Substitutions in a nanobody against an ArsR family regulator

The target is an ArsR family transcriptional regulator from the Terrabacteria group.

Target sequence: MTAQLELVETFAALGDPVRQLIVERLAEGDATVNELAALFPISLQAVSRHIKVLEAAGVVSRSRVAQSRPVHLEAASLIRTADWLEAHRLRLESRYERLDAVLEELKES

Starting nanobody, numbered sequentially along the chain: QLQLVESGGGLVQAGGSMRLSCAASRNIGKDVRGWHRQAPGKQRELVAKILRLLIGYADSVKGRFTISRDNTKNTVYLQMNSLKVEDTAVYYCAAYIFRTGALYWGQGTQVTVSS

Structure prediction before any mutation:
Amino acid sequence: MTAQLELVETFAALGDPVRQLIVERLAEGDATVNELAALFPISLQAVSRHIKVLEAAGVVSRSRVAQSRPVHLEAASLIRTADWLEAHRLRLESRYERLDAVLEELKES
Amino acid sequence: QLQLVESGGGLVQAGGSMRLSCAASRNIGKDVRGWHRQAPGKQRELVAKILRLLIGYADSVKGRFTISRDNTKNTVYLQMNSLKVEDTAVYYCAAYIFRTGALYWGQGTQVTVSS
Repeated sequence: MTAQLELVETFAALGDPVRQLIVERLAEGDATVNELAALFPISLQAVSRHIKVLEAAGVVSRSRVAQSRPVHLEAASLIRTADWLEAHRLRLESRYERLDAVLEELKES
Repeated sequence: QLQLVESGGGLVQAGGSMRLSCAASRNIGKDVRGWHRQAPGKQRELVAKILRLLIGYADSVKGRFTISRDNTKNTVYLQMNSLKVEDTAVYYCAAYIFRTGALYWGQGTQVTVSS
């Protein structure tokens, strides 16, 4: 139950094109909100709001380094999301393999 | 080693239209492209910025200017309609490398809007 709710929250947080690009940039390394805002054609306040959504979902975390608060990408939440997608892809592949086997048996009969 | 070259500036009457172009020396279609301008005695200000599908404009140009790009030509455009005398400035294109934040500028092109 808890793991399913975390998964839903992660998908919801990633269901936005700005937040997807923020994650893409953070995969290259940590960045402050100001550094992220310089890359985007939206306000600093809007970028900050997106970071809060990602943080609430556990996709990113904040730390304090001197006077800055760099944003860090949390791989664990992304791994859970990727595992869910992979499990469903494998299940679909298995269904197609069973259908192919039945069709081959019908041809031989 | 990124080079940006603006073109399309010149003299235009108020209410007119003009299109600026900015060609990049290499493919930077996934990076941030933008237009800034600097009027005499003023600081350089953002006009328009594009990142992938995301676009933003300065309030002073919203509804009159349109940024677009052609990735096959490594070129961004600024279509300027309903031009006003206060749009007179040197227009610079800019590129921010998405991965690093490195910033590059073109040489600038003069736009003069006469009344």

Every structure and effect on binding here is computed, a plausible estimate rather than a measurement.

What happens with p.Lys49Ile + p.Leu54Ser, both in the binder's CDR2? The modelled interaction gets weaker. The pair removes a positive charge and trades a hydrophobic side chain for a small polar one. Neither the start nor the variant can be placed reliably on the target, so contacts offer no explanation. The start remains the working design.

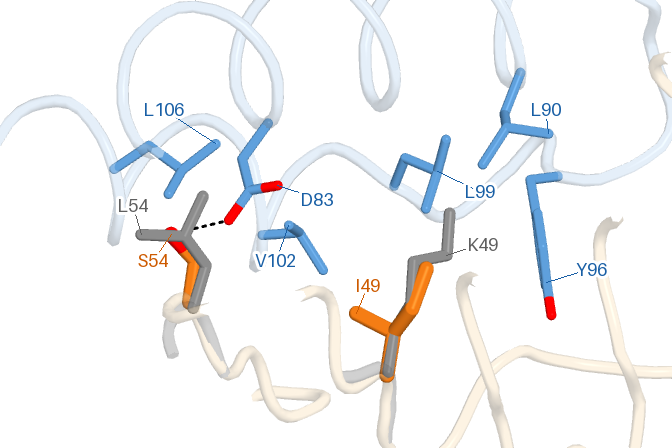
The p.Lys49Ile + p.Leu54Ser sites, with the old binder laid onto the new pose, old side chains in gray, new ones in orange, and target Asp83, Leu90, Tyr96, Leu99, Val102 and Leu106 in blue. Throughout, dashed lines are the polar contacts of just the one model drawn; only those that persist from model to model count as bonds in the text.

How does p.Val32Ser in CDR1 fare? It is predicted to stabilize the complex greatly. The binder, previously without a dependable position, now settles with Ser32 against target Leu39, hydrogen bonded to its backbone. Valine has no hydroxyl to offer, which probably explains the difference. Ser32 joins the working design.

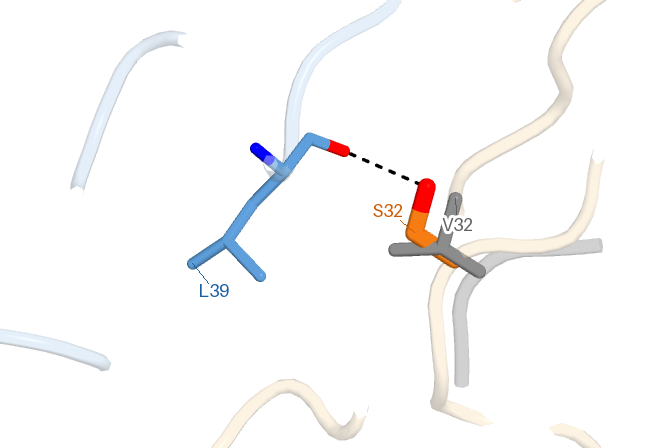
The p.Val32Ser substitution beside target Leu39.

What does p.Phe98Leu do in CDR3? It is computed to be strongly unfavorable. Binder Phe98 lies against target Leu21, Glu24, Arg25 and Leu39, and its backbone hydrogen bonds to Arg25. With leucine, the binder's placement becomes uncertain, suggesting that a smaller aliphatic side chain cannot stand in for the broad ring. Phe98 stays.

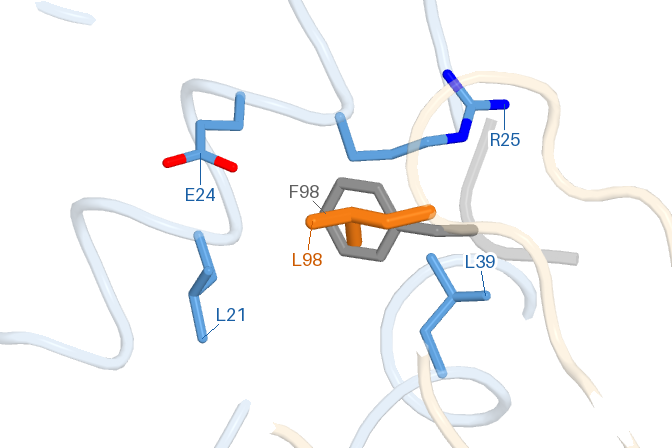
The p.Phe98Leu substitution among target Leu21, Glu24, Arg25 and Leu39.

And the CDR3 pair p.Tyr96Ile + p.Arg99Ser? The modelled interaction gets stronger, and both are carried forward. Binder Tyr96 touches target Ala38, whereas Ile96 reaches Leu39 as well, and binder Leu51 also gains contact with Leu39. Ser99 rests against target Glu28, as arginine does. Closer hydrophobic packing around Leu39 is a plausible cause, though this trial cannot divide the credit.

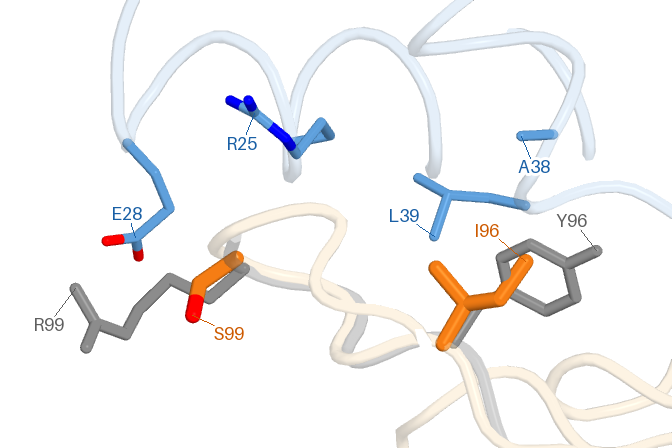
The p.Tyr96Ile + p.Arg99Ser pair with target Arg25, Glu28, Ala38 and Leu39.

What comes of p.Gly56Ala + p.Ser99Arg, in CDR2 and CDR3 respectively? Together they are predicted to destabilize the complex severely, and neither is kept. Binder Ala56 presses on target Pro41, which glycine only grazes, and Arg99 adds a salt bridge to the existing contact with target Glu28. These apparent gains do not explain the result. Lost glycine flexibility might matter, but the substitutions are not tested separately.

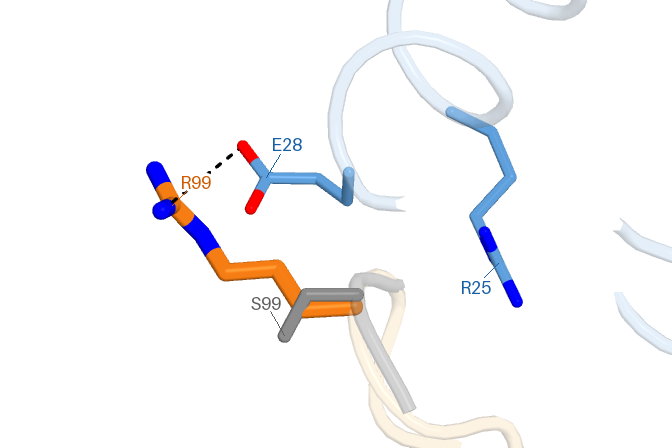
The p.Ser99Arg substitution near target Arg25 and Glu28.

How does the complex respond to p.Leu54Arg in CDR2? The modelled interaction gets much weaker. Binder Leu54 sits on a nonpolar patch formed by the target's helical Val18 and Leu21 and its loop residues Phe40 and Pro41. The arginine variant has no reliable docking position, presumably because this patch is a poor home for a long, charged side chain. Leu54 is retained.

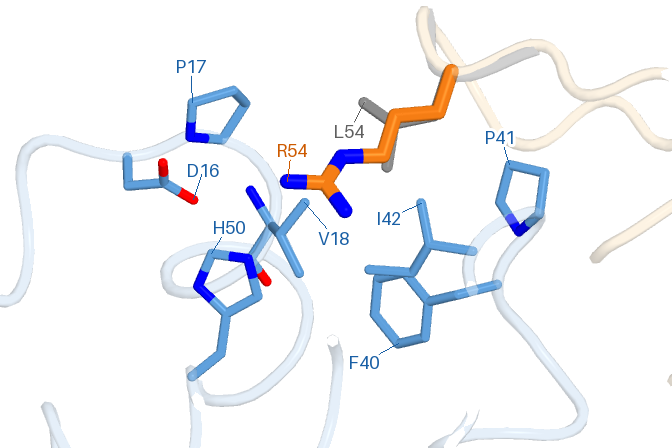
The p.Leu54Arg variant laid onto the earlier design's pose, with target residues including Val18, Phe40 and Pro41.

What about p.Ser32Gly in CDR1? This trial is computed to be highly unfavorable, so serine remains. Glycine lacks the side chain with which Ser32 meets target Leu39 and its backbone, and the binder no longer takes up a well-defined position. Mere smallness therefore seems not to be what makes serine useful.

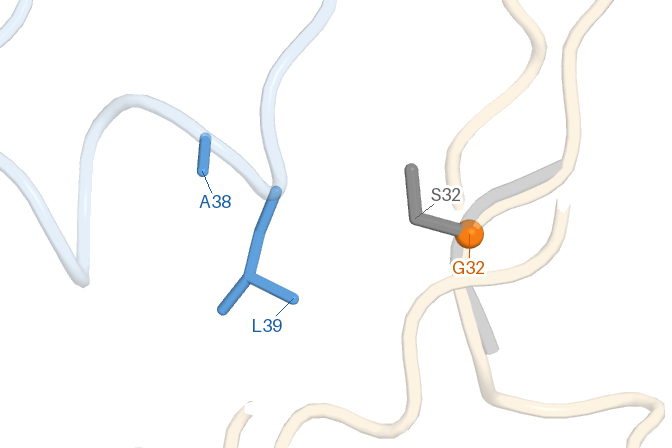
The p.Ser32Gly variant laid onto the earlier design's pose, beside target Ala38 and Leu39.

What follows from p.Arg52Lys in CDR2? It is predicted to destabilize the complex. Both side chains touch target Leu21, but lysine loses arginine's salt bridge to target Glu24. Binder Lys30 pairs with Glu24 instead, apparently without making up the loss. Arginine's reach and broad guanidinium group may matter beyond its charge, and the working design keeps it.

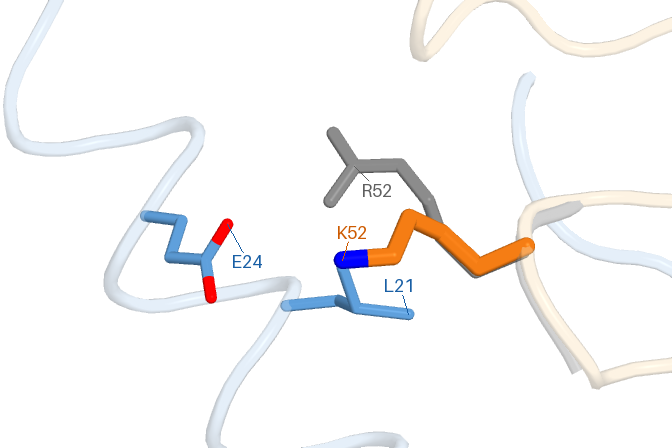
The p.Arg52Lys substitution with target Leu21 and Glu24.

Where does p.Arg33Val in CDR1 lead? It is computed to be favorable and is adopted. Neither residue keeps up any contact with the target, so the interface gives no direct explanation. An effect on the binder's own conformation, next to Ser32, is possible but remains a guess.

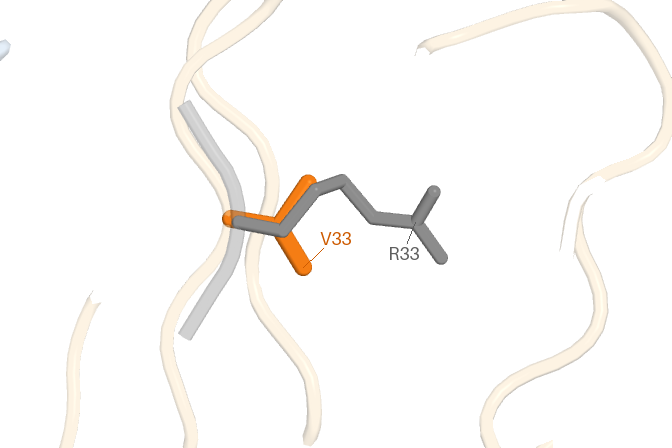
The p.Arg33Val substitution, with no target residue close enough to draw.

What does p.Phe98Leu do on this updated working design? The modelled interaction again gets far weaker, and Phe98 stays. This time the variant's contacts can be read: Leu98 keeps the backbone hydrogen bond to target Arg25 and still touches Glu24 and Leu39, but no longer packs against Leu21 or Arg25. This points to the ring's wide coverage as the valuable feature.

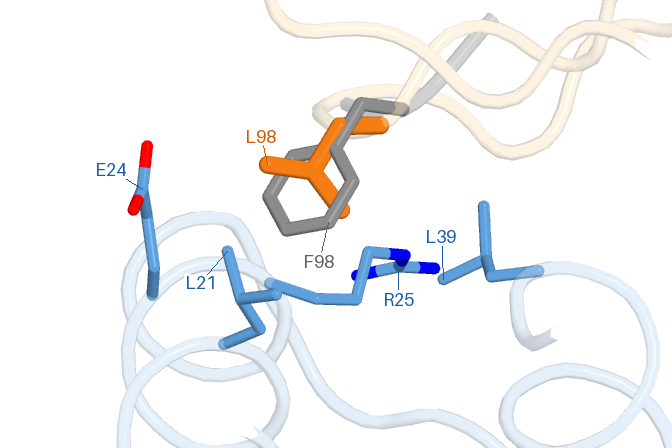
The p.Phe98Leu site surrounded by target Leu21, Glu24, Arg25 and Leu39.

How about p.Ser99Tyr, next door in CDR3? The modelled interaction is essentially unchanged, and serine is kept. Tyrosine maintains the contact with target Glu28 and adds packing and a hydrogen bond with Glu24, while binder Phe98 loses its backbone hydrogen bond to target Arg25. The gains and the loss may roughly cancel.

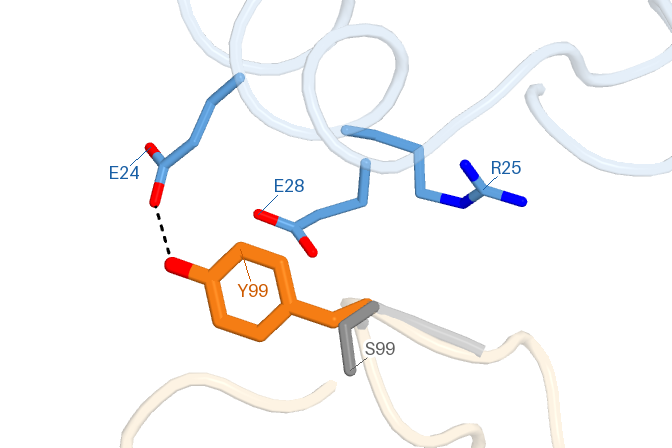
The p.Ser99Tyr substitution alongside target Glu24, Arg25 and Glu28.

What is the effect of p.Arg52His + p.Ser99Thr, spanning CDR2 and CDR3? The pair is computed to be unfavorable and is set aside. Binder His52 still touches target Leu21 but makes no salt bridge with Glu24, while Thr99 meets target Glu28 just as serine does. Histidine is shorter than arginine and mostly neutral, so the missing bridge is the likelier cause. That agrees with the lysine trial, although threonine cannot be ruled out.

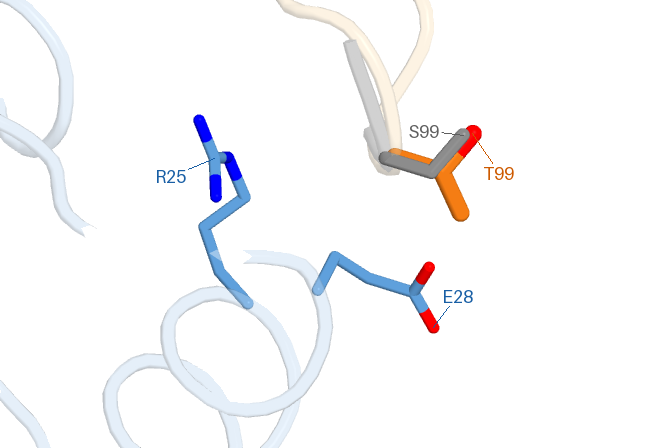
The p.Ser99Thr substitution next to target Arg25 and Glu28.

What does p.Ser32Thr bring to CDR1? Predicted stability stays about level, and Ser32 remains. Threonine preserves both the packing against target Leu39 and the hydrogen bond to its backbone, and binder Lys49 gains a hydrogen bond to the backbone of target Phe40. Since threonine is shaped like valine yet behaves like serine here, the hydroxyl appears to be what counts.

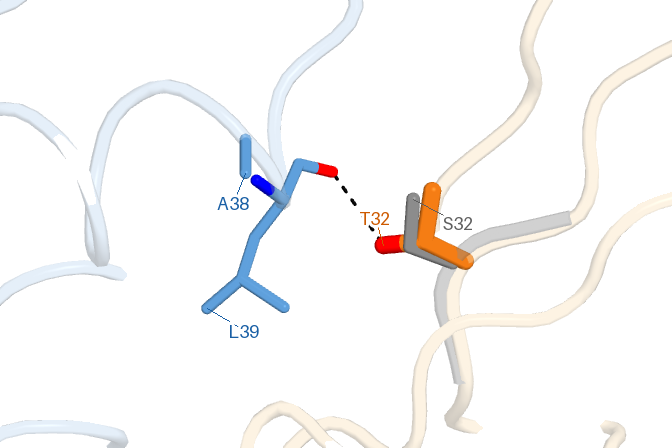
The p.Ser32Thr substitution with target Ala38 and Leu39.

How does p.Ile55Phe in CDR2 turn out? It is computed to be about neutral and is not taken up. Isoleucine and phenylalanine alike only brush target Pro41, so the larger ring seems to find little extra surface to cover.

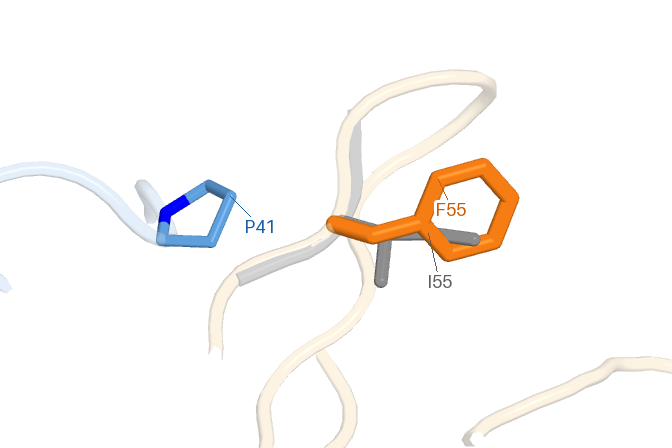
The p.Ile55Phe substitution near target Pro41.

And p.Lys49Tyr, also in CDR2? It is predicted to destabilize the complex sharply. Binder Lys49 hydrogen bonds to the backbone of target Ala38 and leans on Pro41, while tyrosine touches Pro41 and Ile42 without that bond. Elsewhere, binder Phe98 gains contact with target Phe40, but Ser32 and Leu51 both lose their hold on target Leu39, including the serine's hydrogen bond. The bulky ring probably shifts the binder out of its earlier fit. Lys49 is kept.

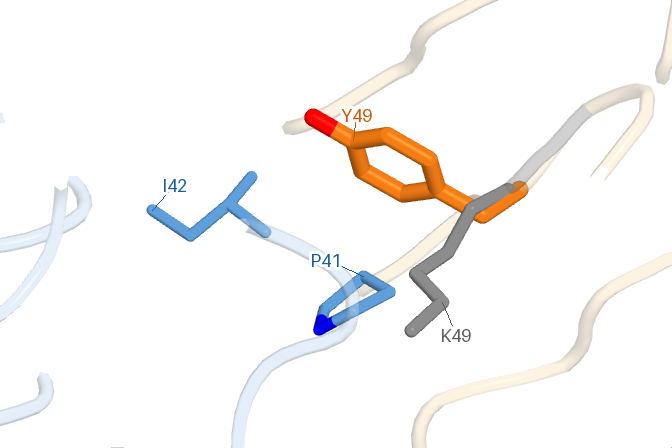
The p.Lys49Tyr site, with the old binder laid onto the new pose, beside target Pro41 and Ile42.

What happens in CDR2 with p.Leu54Tyr? The modelled interaction gets much weaker, so leucine stays. Tyrosine retains contact with target Val18, Leu21 and Pro41, but exchanges Phe40 for Pro17. Taken with the arginine trial, this suggests that the patch suits a compact, fully nonpolar side chain better than a longer one with a polar tip.

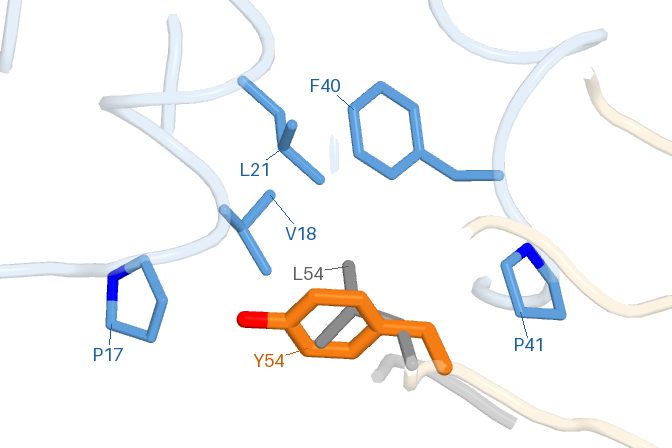
The p.Leu54Tyr substitution among target Pro17, Val18, Leu21, Phe40 and Pro41.

What results from p.Leu51Pro + p.Phe98Tyr, in CDR2 and CDR3? The combination is computed to be very unfavorable and is dropped. In the working design, Leu51 covers target Leu21, Leu39 and Phe40, and Phe98 shares Leu21 and Leu39 with it; the variant cannot be positioned with confidence. Proline may distort the loop, or tyrosine's hydroxyl may fit poorly, and this trial cannot tell which.

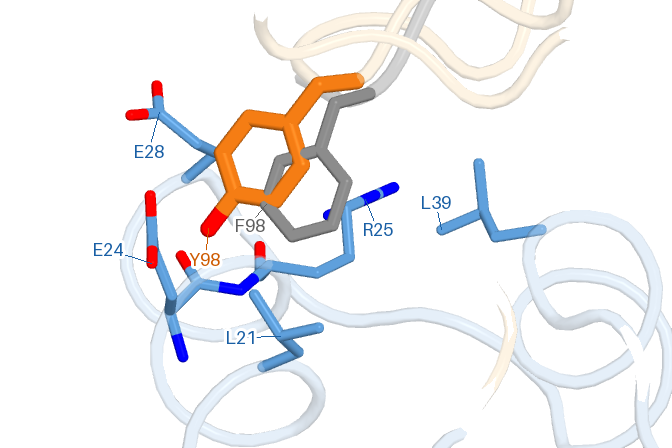
The p.Phe98Tyr site, with the variant laid onto the earlier design's pose, among target Leu21, Glu24, Arg25, Glu28 and Leu39.

The best design of the series carries p.Val32Ser + p.Arg33Val + p.Tyr96Ile + p.Arg99Ser. Its interface is confidently predicted, and its modelled interaction is far stronger than that of the start.

Final sequence: QLQLVESGGGLVQAGGSMRLSCAASRNIGKDSVGWHRQAPGKQRELVAKILRLLIGYADSVKGRFTISRDNTKNTVYLQMNSLKVEDTAVYYCAAIIFSTGALYWGQGTQVTVSS

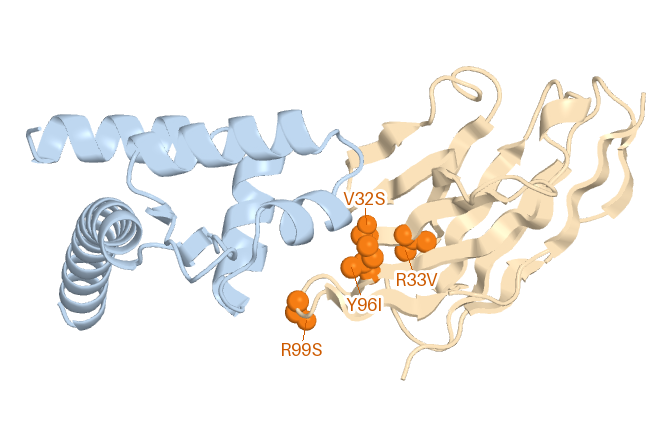
The whole final complex, with the target in pale blue, the binder in pale orange and the side chains that differ from the start as orange spheres.

So what does this target want from a binder? The predictions favor hydrophobic cover for the surface around target Val18, Leu21, Leu39, Phe40 and Pro41, supplied by a compact leucine at binder position 54 and a phenylalanine ring at 98, with Leu51 and Ile96 alongside. Around that core they favor specific polar contacts: a small hydroxyl side chain at 32 for the backbone of target Leu39, lysine at 49 for the backbone of Ala38, and arginine at 52 for Glu24. They also prefer valine to arginine at binder position 33, for no evident reason at the interface, while positions 55 and 99 each accept an aromatic ring without benefit. The support for Leu51 and Ile96 comes only from paired substitutions.

The predictions argue against removing the hydroxyl at binder position 32, shrinking Phe98 to leucine, placing a charged or bulky polar residue at 54, putting tyrosine at 49, or giving up the salt bridge from Arg52. They favor keeping the fit around target Leu21 and Leu39 intact over collecting extra contacts at its edges.